# Antibody Fv edits against a DUF465 domain-containing protein

Target, a DUF465 domain-containing protein from Rhodobacterales: MTDTATELSGTIKEIEEVDGCIADLETDARRDPDSKAARHNKFAVRALRRYKDRLVADRDKLLGDLTSG

Starting Fv, numbered sequentially along each chain: VH: EVTLKESGPALVKPTQTLTLTCTFSGFSLTTYNVGVGWIRQPPGKALEWLANIFWNDDKAYNPSLKNRLTISKDTSKNQVVLTMTNMDPVDTATYYCARWGGSAFDVWGQGTMVTVSS VL: DIQMTQSPSSLSASVGDRVTITCLASEDILQALAWYQQKPGKAPKLLIYAADRLGSGVPSRFSGSGSGTDYTLTISSLQPEDFATYYCQQMLNKPWTFGGGTKVEIK

Predicted structure:
Amino acid sequence: MTDTATELSGTIKEIEEVDGCIADLETDARRDPDSKAARHNKFAVRALRRYKDRLVADRDKLLGDLTSG
Amino acid sequence: EVTLKESGPALVKPTQTLTLTCTFSGFSLTTYNVGVGWIRQPPGKALEWLANIFWNDDKAYNPSLKNRLTISKDTSKNQVVLTMTNMDPVDTATYYCARWGGSAFDVWGQGTMVTVSS
Amino acid sequence: DIQMTQSPSSLSASVGDRVTITCLASEDILQALAWYQQKPGKAPKLLIYAADRLGSGVPSRFSGSGSGTDYTLTISSLQPEDFATYYCQQMLNKPWTFGGGTKVEIK
């Protein structure tokens, strides 16, 4: 694997981890939706979605770089 | 509006050389990460990638057609040219040019049918 | 060369059905995968790029997923205009190979 391909693989894995965290936080929030913990989970999910948007942009750039153009 | 159009002969005899021209508008091959590719499809069969040329003049060819293909560009005319030598009846197909937009072939020409027959 | 195996090669479905088409790559393609739709006598049209990104002007009933070697195109509610042949293509390593196609027909 080239250095770019290695970085792309790592970015894809990070996106998968973030998606898992979001899913878990949302599931927990649905179990007790009016709690302080559910409000904190919703805030954390918003932050994680912003981070994911950056990771996806990185993935798209890395994919473009790998194809020579 | 991005468009591409293929031109070339509809009929080629075996052993002859096919030359196809892709004339495009609405984009430039000097733009970073842009390319033009050629893809063919025999009647009733799957798509086959042939070649690409990129903004930086890098070229790539399908190795199954090694030494039969040459791709070039004229950025001032918005044209890409594919040359394929030693044509055979099995090369009968619709030939497409398409813009490579960095991650996929995002705009395709209508295609041109090339028949290789005596 | 990376081989792309599409399945099924054909399927019959009714309007409103959920349709799933699979591409299996012979090695990890790092989400460098596109899906195209082709109707008879017409050029292919891009549906999905980068495994999961919707192409411009493509209806939201189309979605893509997958990573590694296994990739899926899903049509959530099949419409009359969706009866066509679908192709995947990997663009990680040249030659940029296509799958064999999946023909979606009216049941």
């Amino acid at each position: 694997m080239t250095d770019t391909a290695t970085e792309l693989s790592g970015t894809i894995k990070e996106i998968e981890e973030v998606d898992g965290c979001i899913a878990d936080l949302e599931t927990d929030a649905r179990r007790d939706p009016d709690s302080k913990a559910a409000r904190h989970n919703k805030f954390a999910v918003r932050a994680l979605r912003r981070y994911k948007d950056r990771l996806v942009a990185d993935r798209d750039k890395l994919l473009g770089d790998l194809t020579s153009g | 509006e991005v468009t591409l159009k293929e031109s070339g002969p509809a009929l080629v005899k075996p052993t002859q050389t096919l030359t196809l021209t892709c004339t495009f508008s609405g984009f430039s091959l000097t733009t970073y990460n842009v390319g033009v590719g050629w893809i063919r499809q025999p009647p009733g069969k799957a798509l086959e990638w042939l070649a690409n040329i990129f903004w930086n003049d890098d070229k790539a060819y399908n190795p199954s057609l090694k030494n039969r293909l040459t791709i070039s560009k004229d950025t001032s005319k918005n044209q890409v040219v594919l040359t394929m030598t030693n044509m055979d009846p099995v090369d009968t197909a619709t030939y497409y040019c398409a813009r490579w937009g960095g991650s996929a072939f995002d705009v395709w020409g209508q295609g041109t049918m090339v028949t290789v027959s005596s | 060369d990376i081989q792309m195996t599409q399945s099924p090669s054909s399927l019959s479905a009714s309007v409103g059905d959920r349709v799933t088409i699979t591409c299996l790559a012979s090695e990890d393609i790092l989400q460098a995968l596109a899906w195209y739709q082709q109707k008879p006598g017409k050029a292919p049209k891009l549906l999905i790029y980068a495994a999961d990104r919707l192409g411009s002007g493509v209806p939201s009933r189309f979605s893509g997923s997958g990573s590694g070697t296994d990739y899926t195109l899903t049509i959530s509610s099949l419409q009359p205009e969706d009866f066509a042949t679908y192709y995947c293509q990997q663009m990680l390593n040249k030659p940029w190979t296509f799958g064999g196609g999946t023909k979606v027909e009216i049941k």

Every structure and binding effect described here is computed, not measured.

## CDR-H3 and the VL loops

Step 1 combines VH G102A with VL D52E and ranks level with the starting design, which remains the incumbent. In CDR-L2, the longer glutamate keeps the salt bridge to target R59, suggesting that either acid can reach it. In CDR-H3, alanine loses the glycine's backbone hydrogen bond to target T67, while VH S103 gains a bond to that threonine, perhaps compensating.

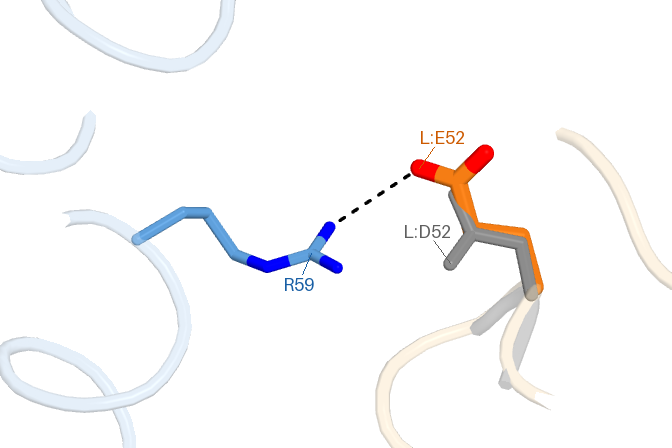
VL D52E beside target R59, with the old side chain gray, the new one orange and the target blue. The close-ups each come from a single predicted structure, whose polar contacts are dashed; the description keeps to bonds found in a majority of the models.

Step 2, VH W100H, is predicted to bind better and becomes the incumbent. The CDR-H3 tryptophan rests against target T67, at the end of the C-terminal helix. Histidine keeps that contact and adds a hydrogen bond to the T67 backbone. A smaller side chain may fit more easily here, and helix ends offer unpaired backbone groups to a polar ring.

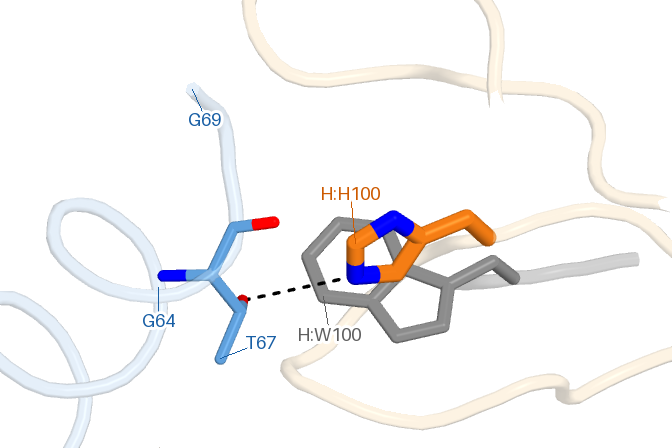
VH W100H with target G64, T67 and G69.

Step 3, VH S103M with VL A50E/L92N/K94L, is a large predicted loss. In the incumbent these positions meet target T67, R59, L66 and G69, respectively. The variant sits differently: VH M103 and VL E50 lie against target R49, the glutamate forming a salt bridge, and VL N92 makes a backbone hydrogen bond to target K42. VL L94 has no lasting partner. The new contacts apparently fail to replace the old, though no single edit can be blamed.

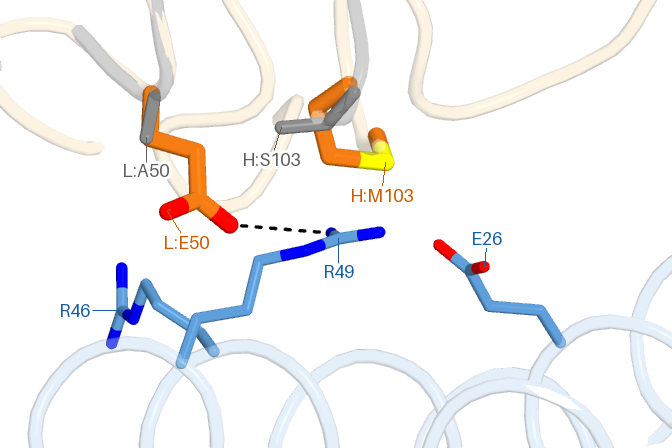
VL A50E and VH S103M near target E26, R46 and R49, with the old binder laid onto the new pose.

Step 4, VH H100R with VL Q31S/D52G/R53K, ranks far worse. The edits replace the histidine at target T67 and a whole polar cluster: VL Q31 hydrogen-bonds to target R59, VL D52 pairs with its charge, and VL R53 pairs with target D60. The variant cannot be placed reliably, so disruption of this cluster is only a plausible cause.

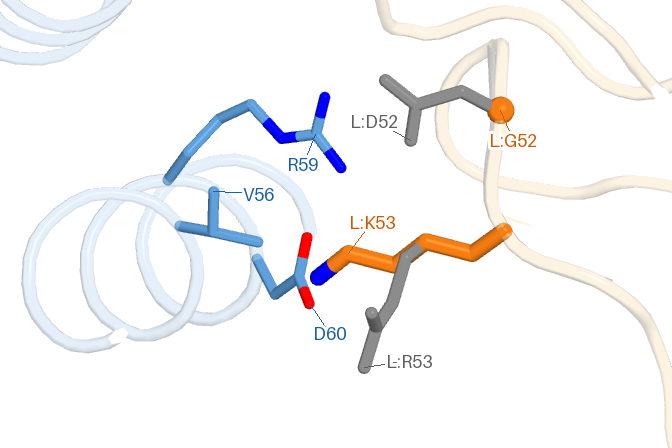
VL D52G/R53K near target V56, R59 and D60, with the variant laid onto the earlier design's pose.

## CDR-L1, CDR-H1 and nearby residues

Step 5, VL L30V/W96F, is strongly disfavored by the calculation. VL L30 in CDR-L1 covers target A5, L8 and S9 on the N-terminal helix, while VL W96 in CDR-L3 only grazes target T67. Both edits shrink a hydrophobic side chain, but no dependable complex emerges to show which matters.

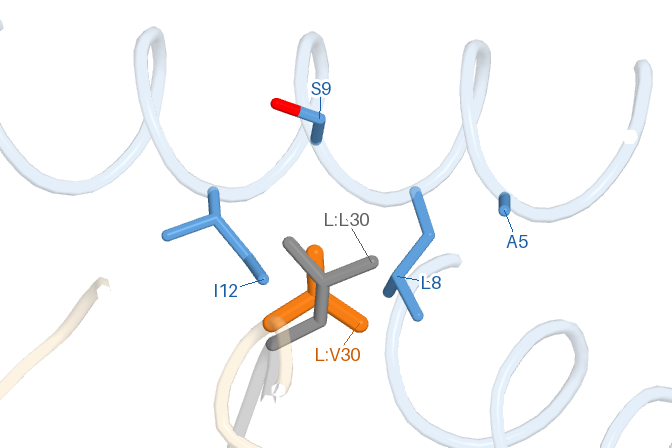
VL L30V with target A5, L8, S9 and I12.

Step 6 makes the single edit VL Q31E and is predicted to bind much worse. The CDR-L1 glutamine lies against target I12 and hydrogen-bonds to target R59, linking the N- and C-terminal helices. Glutamate might seem a natural partner for arginine, but its charge may be costly beside the nonpolar I12 and near target E16. This remains an inference, since the variant's placement is uncertain.

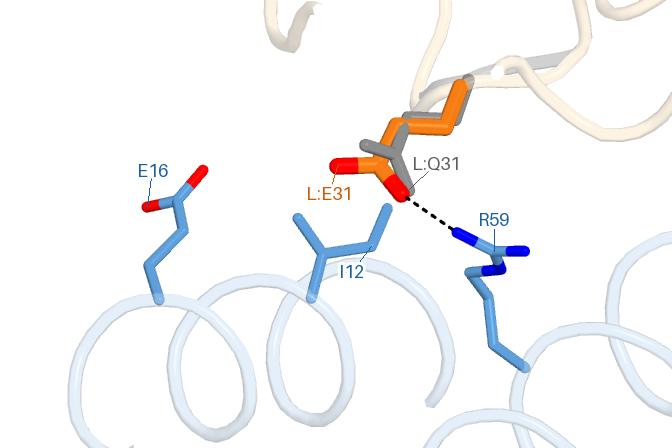
VL Q31E among target I12, E16 and R59.

In step 7, VH Y32F leaves the ranking essentially unchanged and is not kept. The CDR-H1 tyrosine brushes target D65, and phenylalanine makes no persistent contact. The hydroxyl seems to contribute little at this edge of the interface.

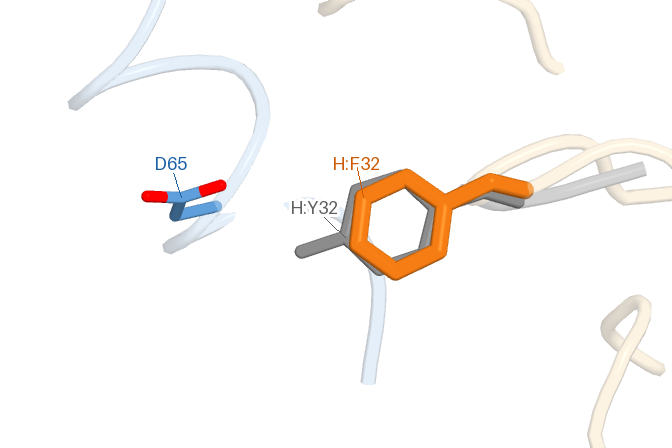
VH Y32F near target D65.

Step 8, VL L30V alone, brings a large predicted loss. Valine still meets target L8 and S9 but no longer reaches A5. Elsewhere, VL L92 settles against target L66, and VH H100 loses its hydrogen bond to the target T67 backbone. Removing one carbon thus appears to shift the fit across the site, and this edit could be enough to explain step 5.

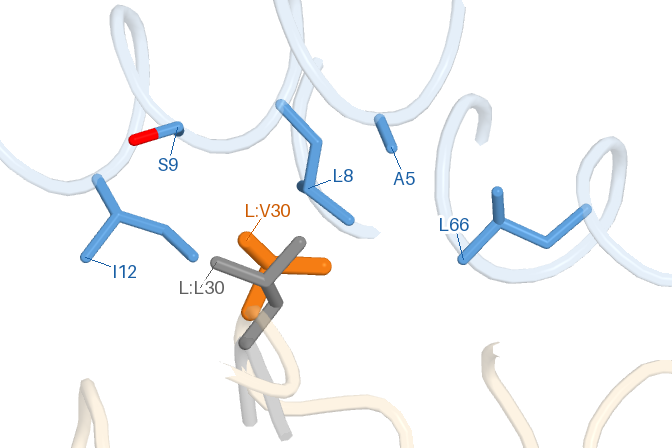
VL L30V with target A5, L8, S9, I12 and L66.

## Along the target's helices

Step 9, VH F54K/S103E with VL L30I/A50W, yields no clear predicted change, and the incumbent stays. VL I30 retains target A5, L8 and S9, consistent with a need for more bulk than valine offers. In CDR-L2, VL W50 keeps the backbone bond to target R59, spreads over D60, L63, G64 and T67, and hydrogen-bonds to T67. VH H100, VL M91 and VL W96 also gain packing at the target's C-terminal end.

However, VH K54 in CDR-H2 touches target G69 without the phenylalanine's contact to S68, and VH E103 only skims target T67, where serine sat closely. Gains and losses may cancel, so added contacts need not improve a prediction.

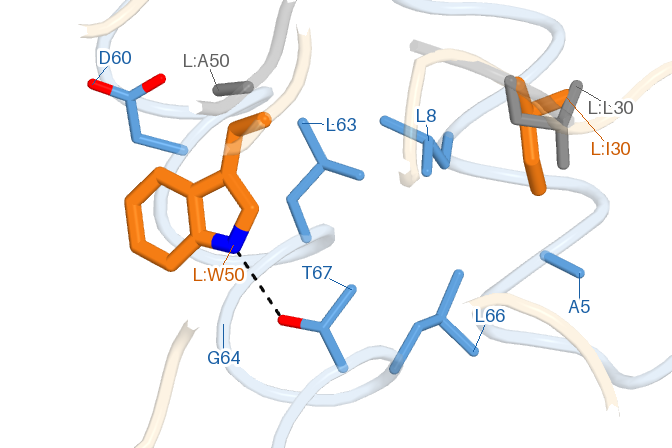
VL L30I/A50W with target A5, L8, D60, L63, G64, L66 and T67.

Step 10, VL K94N, ranks far below the incumbent. The CDR-L3 lysine hydrogen-bonds to the backbone of target G69, the end of the modelled chain, whereas asparagine finds no stable partner. A long, positively charged side chain probably suits the exposed oxygens of this tail better than a short, neutral one.

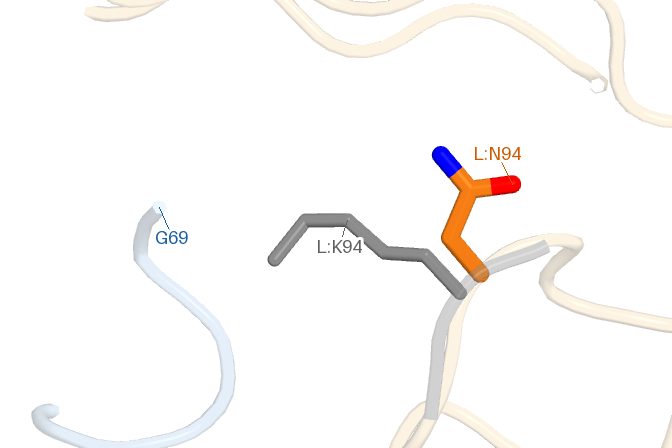
VL K94N beside target G69.

Step 11 pairs VH F54Y with VL R53K, and the calculation strongly disfavors it. VH F54 lies over target S68 and G69. VL R53 in CDR-L2 forms a salt bridge with target D60, despite the like charge of target R59 nearby. Both edits look conservative, but one adds a hydroxyl and the other gives up arginine's broad hydrogen-bonding group. With no trustworthy pose, the contacts cannot explain the loss.

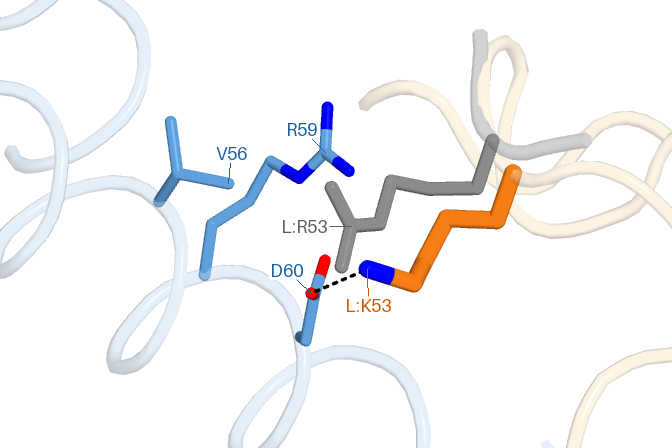
VL R53K with target V56, R59 and D60.

Step 12, VL R53T/L92R, ranks about even and is not carried forward. Threonine gives up the salt bridge to target D60, but turns the like-charge encounter with target R59 into a hydrogen bond. In CDR-L3, arginine leans on target L66, which leucine hardly reached, and VH D58 gains contact with target G69. The D60 bridge appears dispensable, at least in this combination.

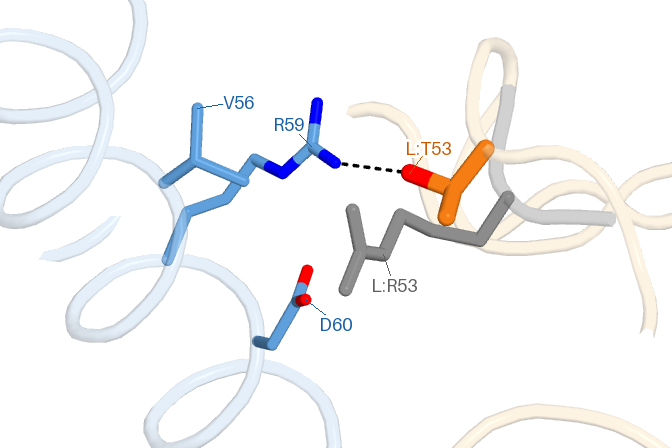
VL R53T with target V56, R59 and D60.

Step 13, VH G102A with VL L92F, is a predicted gain, and both edits join VH W100H in the incumbent. Phenylalanine turns a glancing contact with target L66 into real packing, as suits an aromatic ring beside a leucine. VH residue 102 has no regular target contact before or after this step, and VH H100 loses its bond to the target T67 backbone. The new packing is the most visible explanation, but neither edit is tested alone.

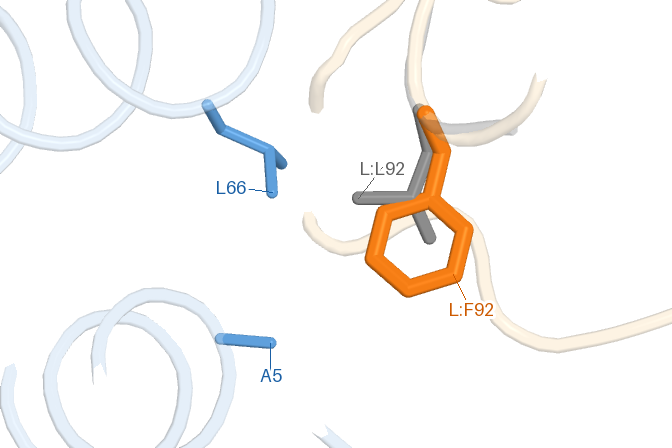
VL L92F with target A5 and L66.

Step 14, VL L30F/R53K, is predicted to bind far worse. It replaces the leucine on target A5, L8 and S9, and the arginine that now lies against target V56 as well as pairing with D60. No reliable arrangement is found for the variant. Phenylalanine may be too bulky, but VL R53K also appears in steps 4 and 11, making it a suspect without isolating it.

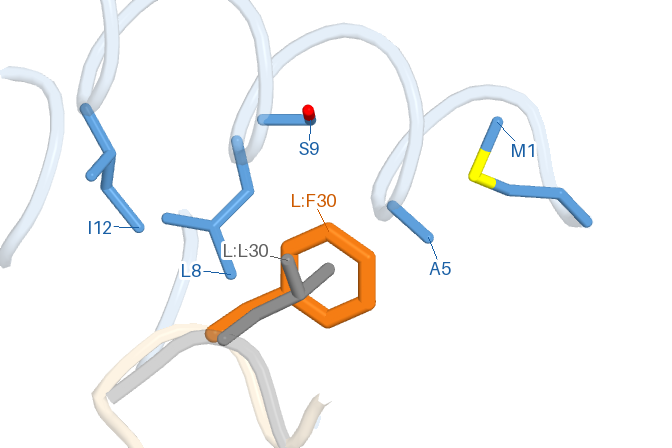
VL L30F with target M1, A5, L8, S9 and I12.

## Around the target's C-terminal tail

With VH F54W in step 15, predicted binding is about the same, and the incumbent stands. The larger CDR-H2 ring covers target G69 as well as S68. Meanwhile, VH N33 and W55 lose their packing against target S68, and VL K94 loses its bond to the target G69 backbone. This looks like an even trade, and suggests that step 10 involves more than one missing hydrogen bond.

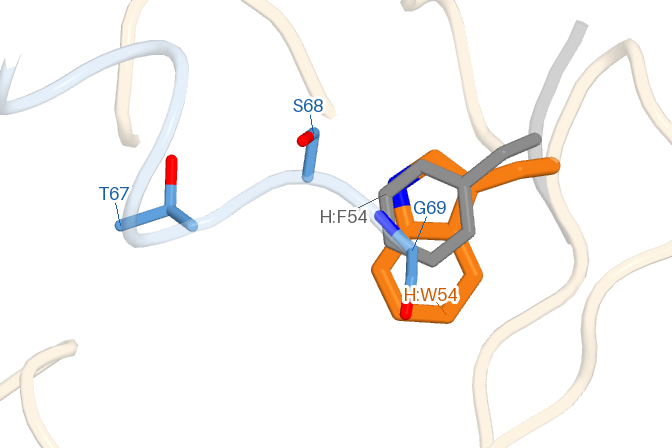
VH F54W with target T67, S68 and G69.

Step 16, VL M91L, is neither favored nor disfavored, so methionine stays. Both side chains make only marginal contact from CDR-L3 to target T67, which may be why swapping one hydrophobic residue for another matters little.

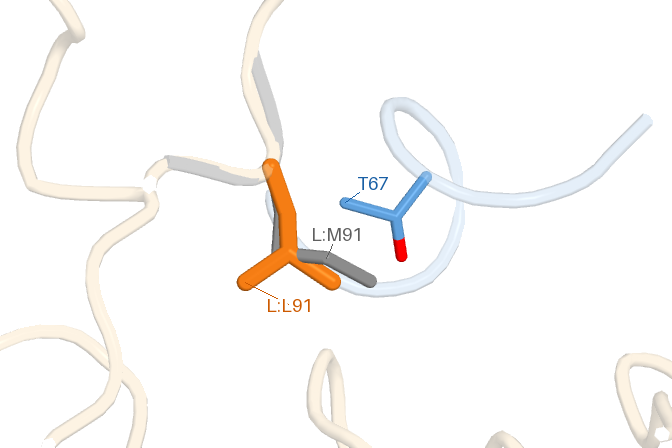
VL M91L near target T67.

Step 17, VH F54W/H100L/F105Y with VL K94R, ranks better and becomes the incumbent. Where VH F54 met only target S68, tryptophan spans T67, S68 and G69 and hydrogen-bonds to the T67 backbone. VH L100 largely gives up the histidine's contact with target T67, and VL M91 closes in on that residue. VL R94 bonds to the target backbone at S68, where lysine used G69. VH N33 loses a hydrogen bond to target S68, VH W55 loses its packing there, and VH residue 105 has no sustained target contact in either form.

Because VH F54W alone is neutral, the gain appears to need at least one other edit. Leucine may make room for the tryptophan, but the contributions cannot be separated.

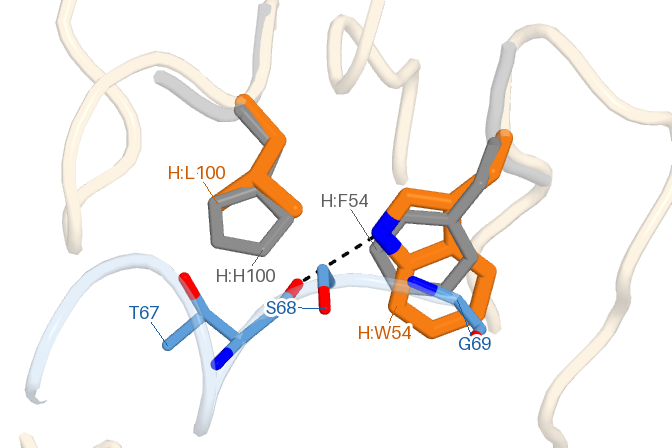
VH F54W/H100L with target T67, S68 and G69.

## The whole interface

The best design overall comes from step 17 and carries VH F54W/W100L/G102A/F105Y and VL L92F/K94R relative to the start. It is predicted to bind far better than the starting Fv, with moderate confidence in the modelled interface.

Final Fv: VH: EVTLKESGPALVKPTQTLTLTCTFSGFSLTTYNVGVGWIRQPPGKALEWLANIWWNDDKAYNPSLKNRLTISKDTSKNQVVLTMTNMDPVDTATYYCARLGASAYDVWGQGTMVTVSS VL: DIQMTQSPSSLSASVGDRVTITCLASEDILQALAWYQQKPGKAPKLLIYAADRLGSGVPSRFSGSGSGTDYTLTISSLQPEDFATYYCQQMFNRPWTFGGGTKVEIK

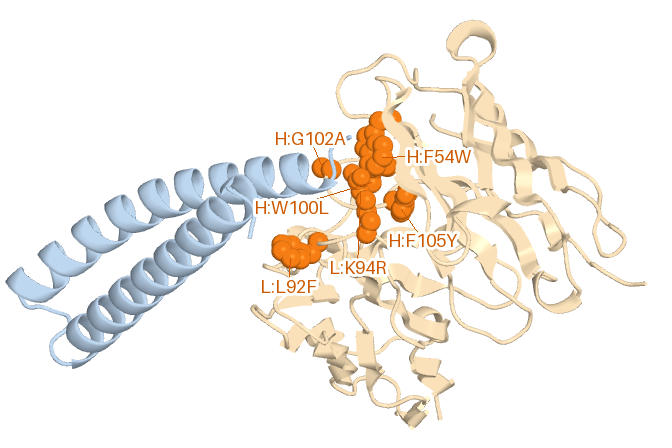
The final complex, with the target pale blue, the binder pale orange and side chains that differ from the start as orange spheres.

On the target's N-terminal helix, the predictions favor a medium-sized aliphatic side chain at VL 30, covering target A5, L8, S9 and I12. Leucine serves, and isoleucine is tolerated in combination. Next to it, they favor neutral glutamine at VL 31, between target I12 and R59. Framework residue VL S67 hydrogen-bonds to target E16, though no edit tests it.

On the C-terminal helix, the favored designs keep an acid at VL 52 for target R59 and arginine at VL 53 for target D60, although threonine is tolerated there alongside VL L92R. Phenylalanine at VL 92 bridges target A5 and L66. At the tail, the predictions favor a long, positive side chain at VL 94 to reach the target backbone, and a combination that includes tryptophan at VH 54 and a residue smaller than tryptophan at VH 100.

The calculation argues most clearly against shortening VL L30 to valine, making VL Q31 acidic, or replacing VL K94 with asparagine. VL R53K also warrants caution, since every combination containing it is a large predicted loss.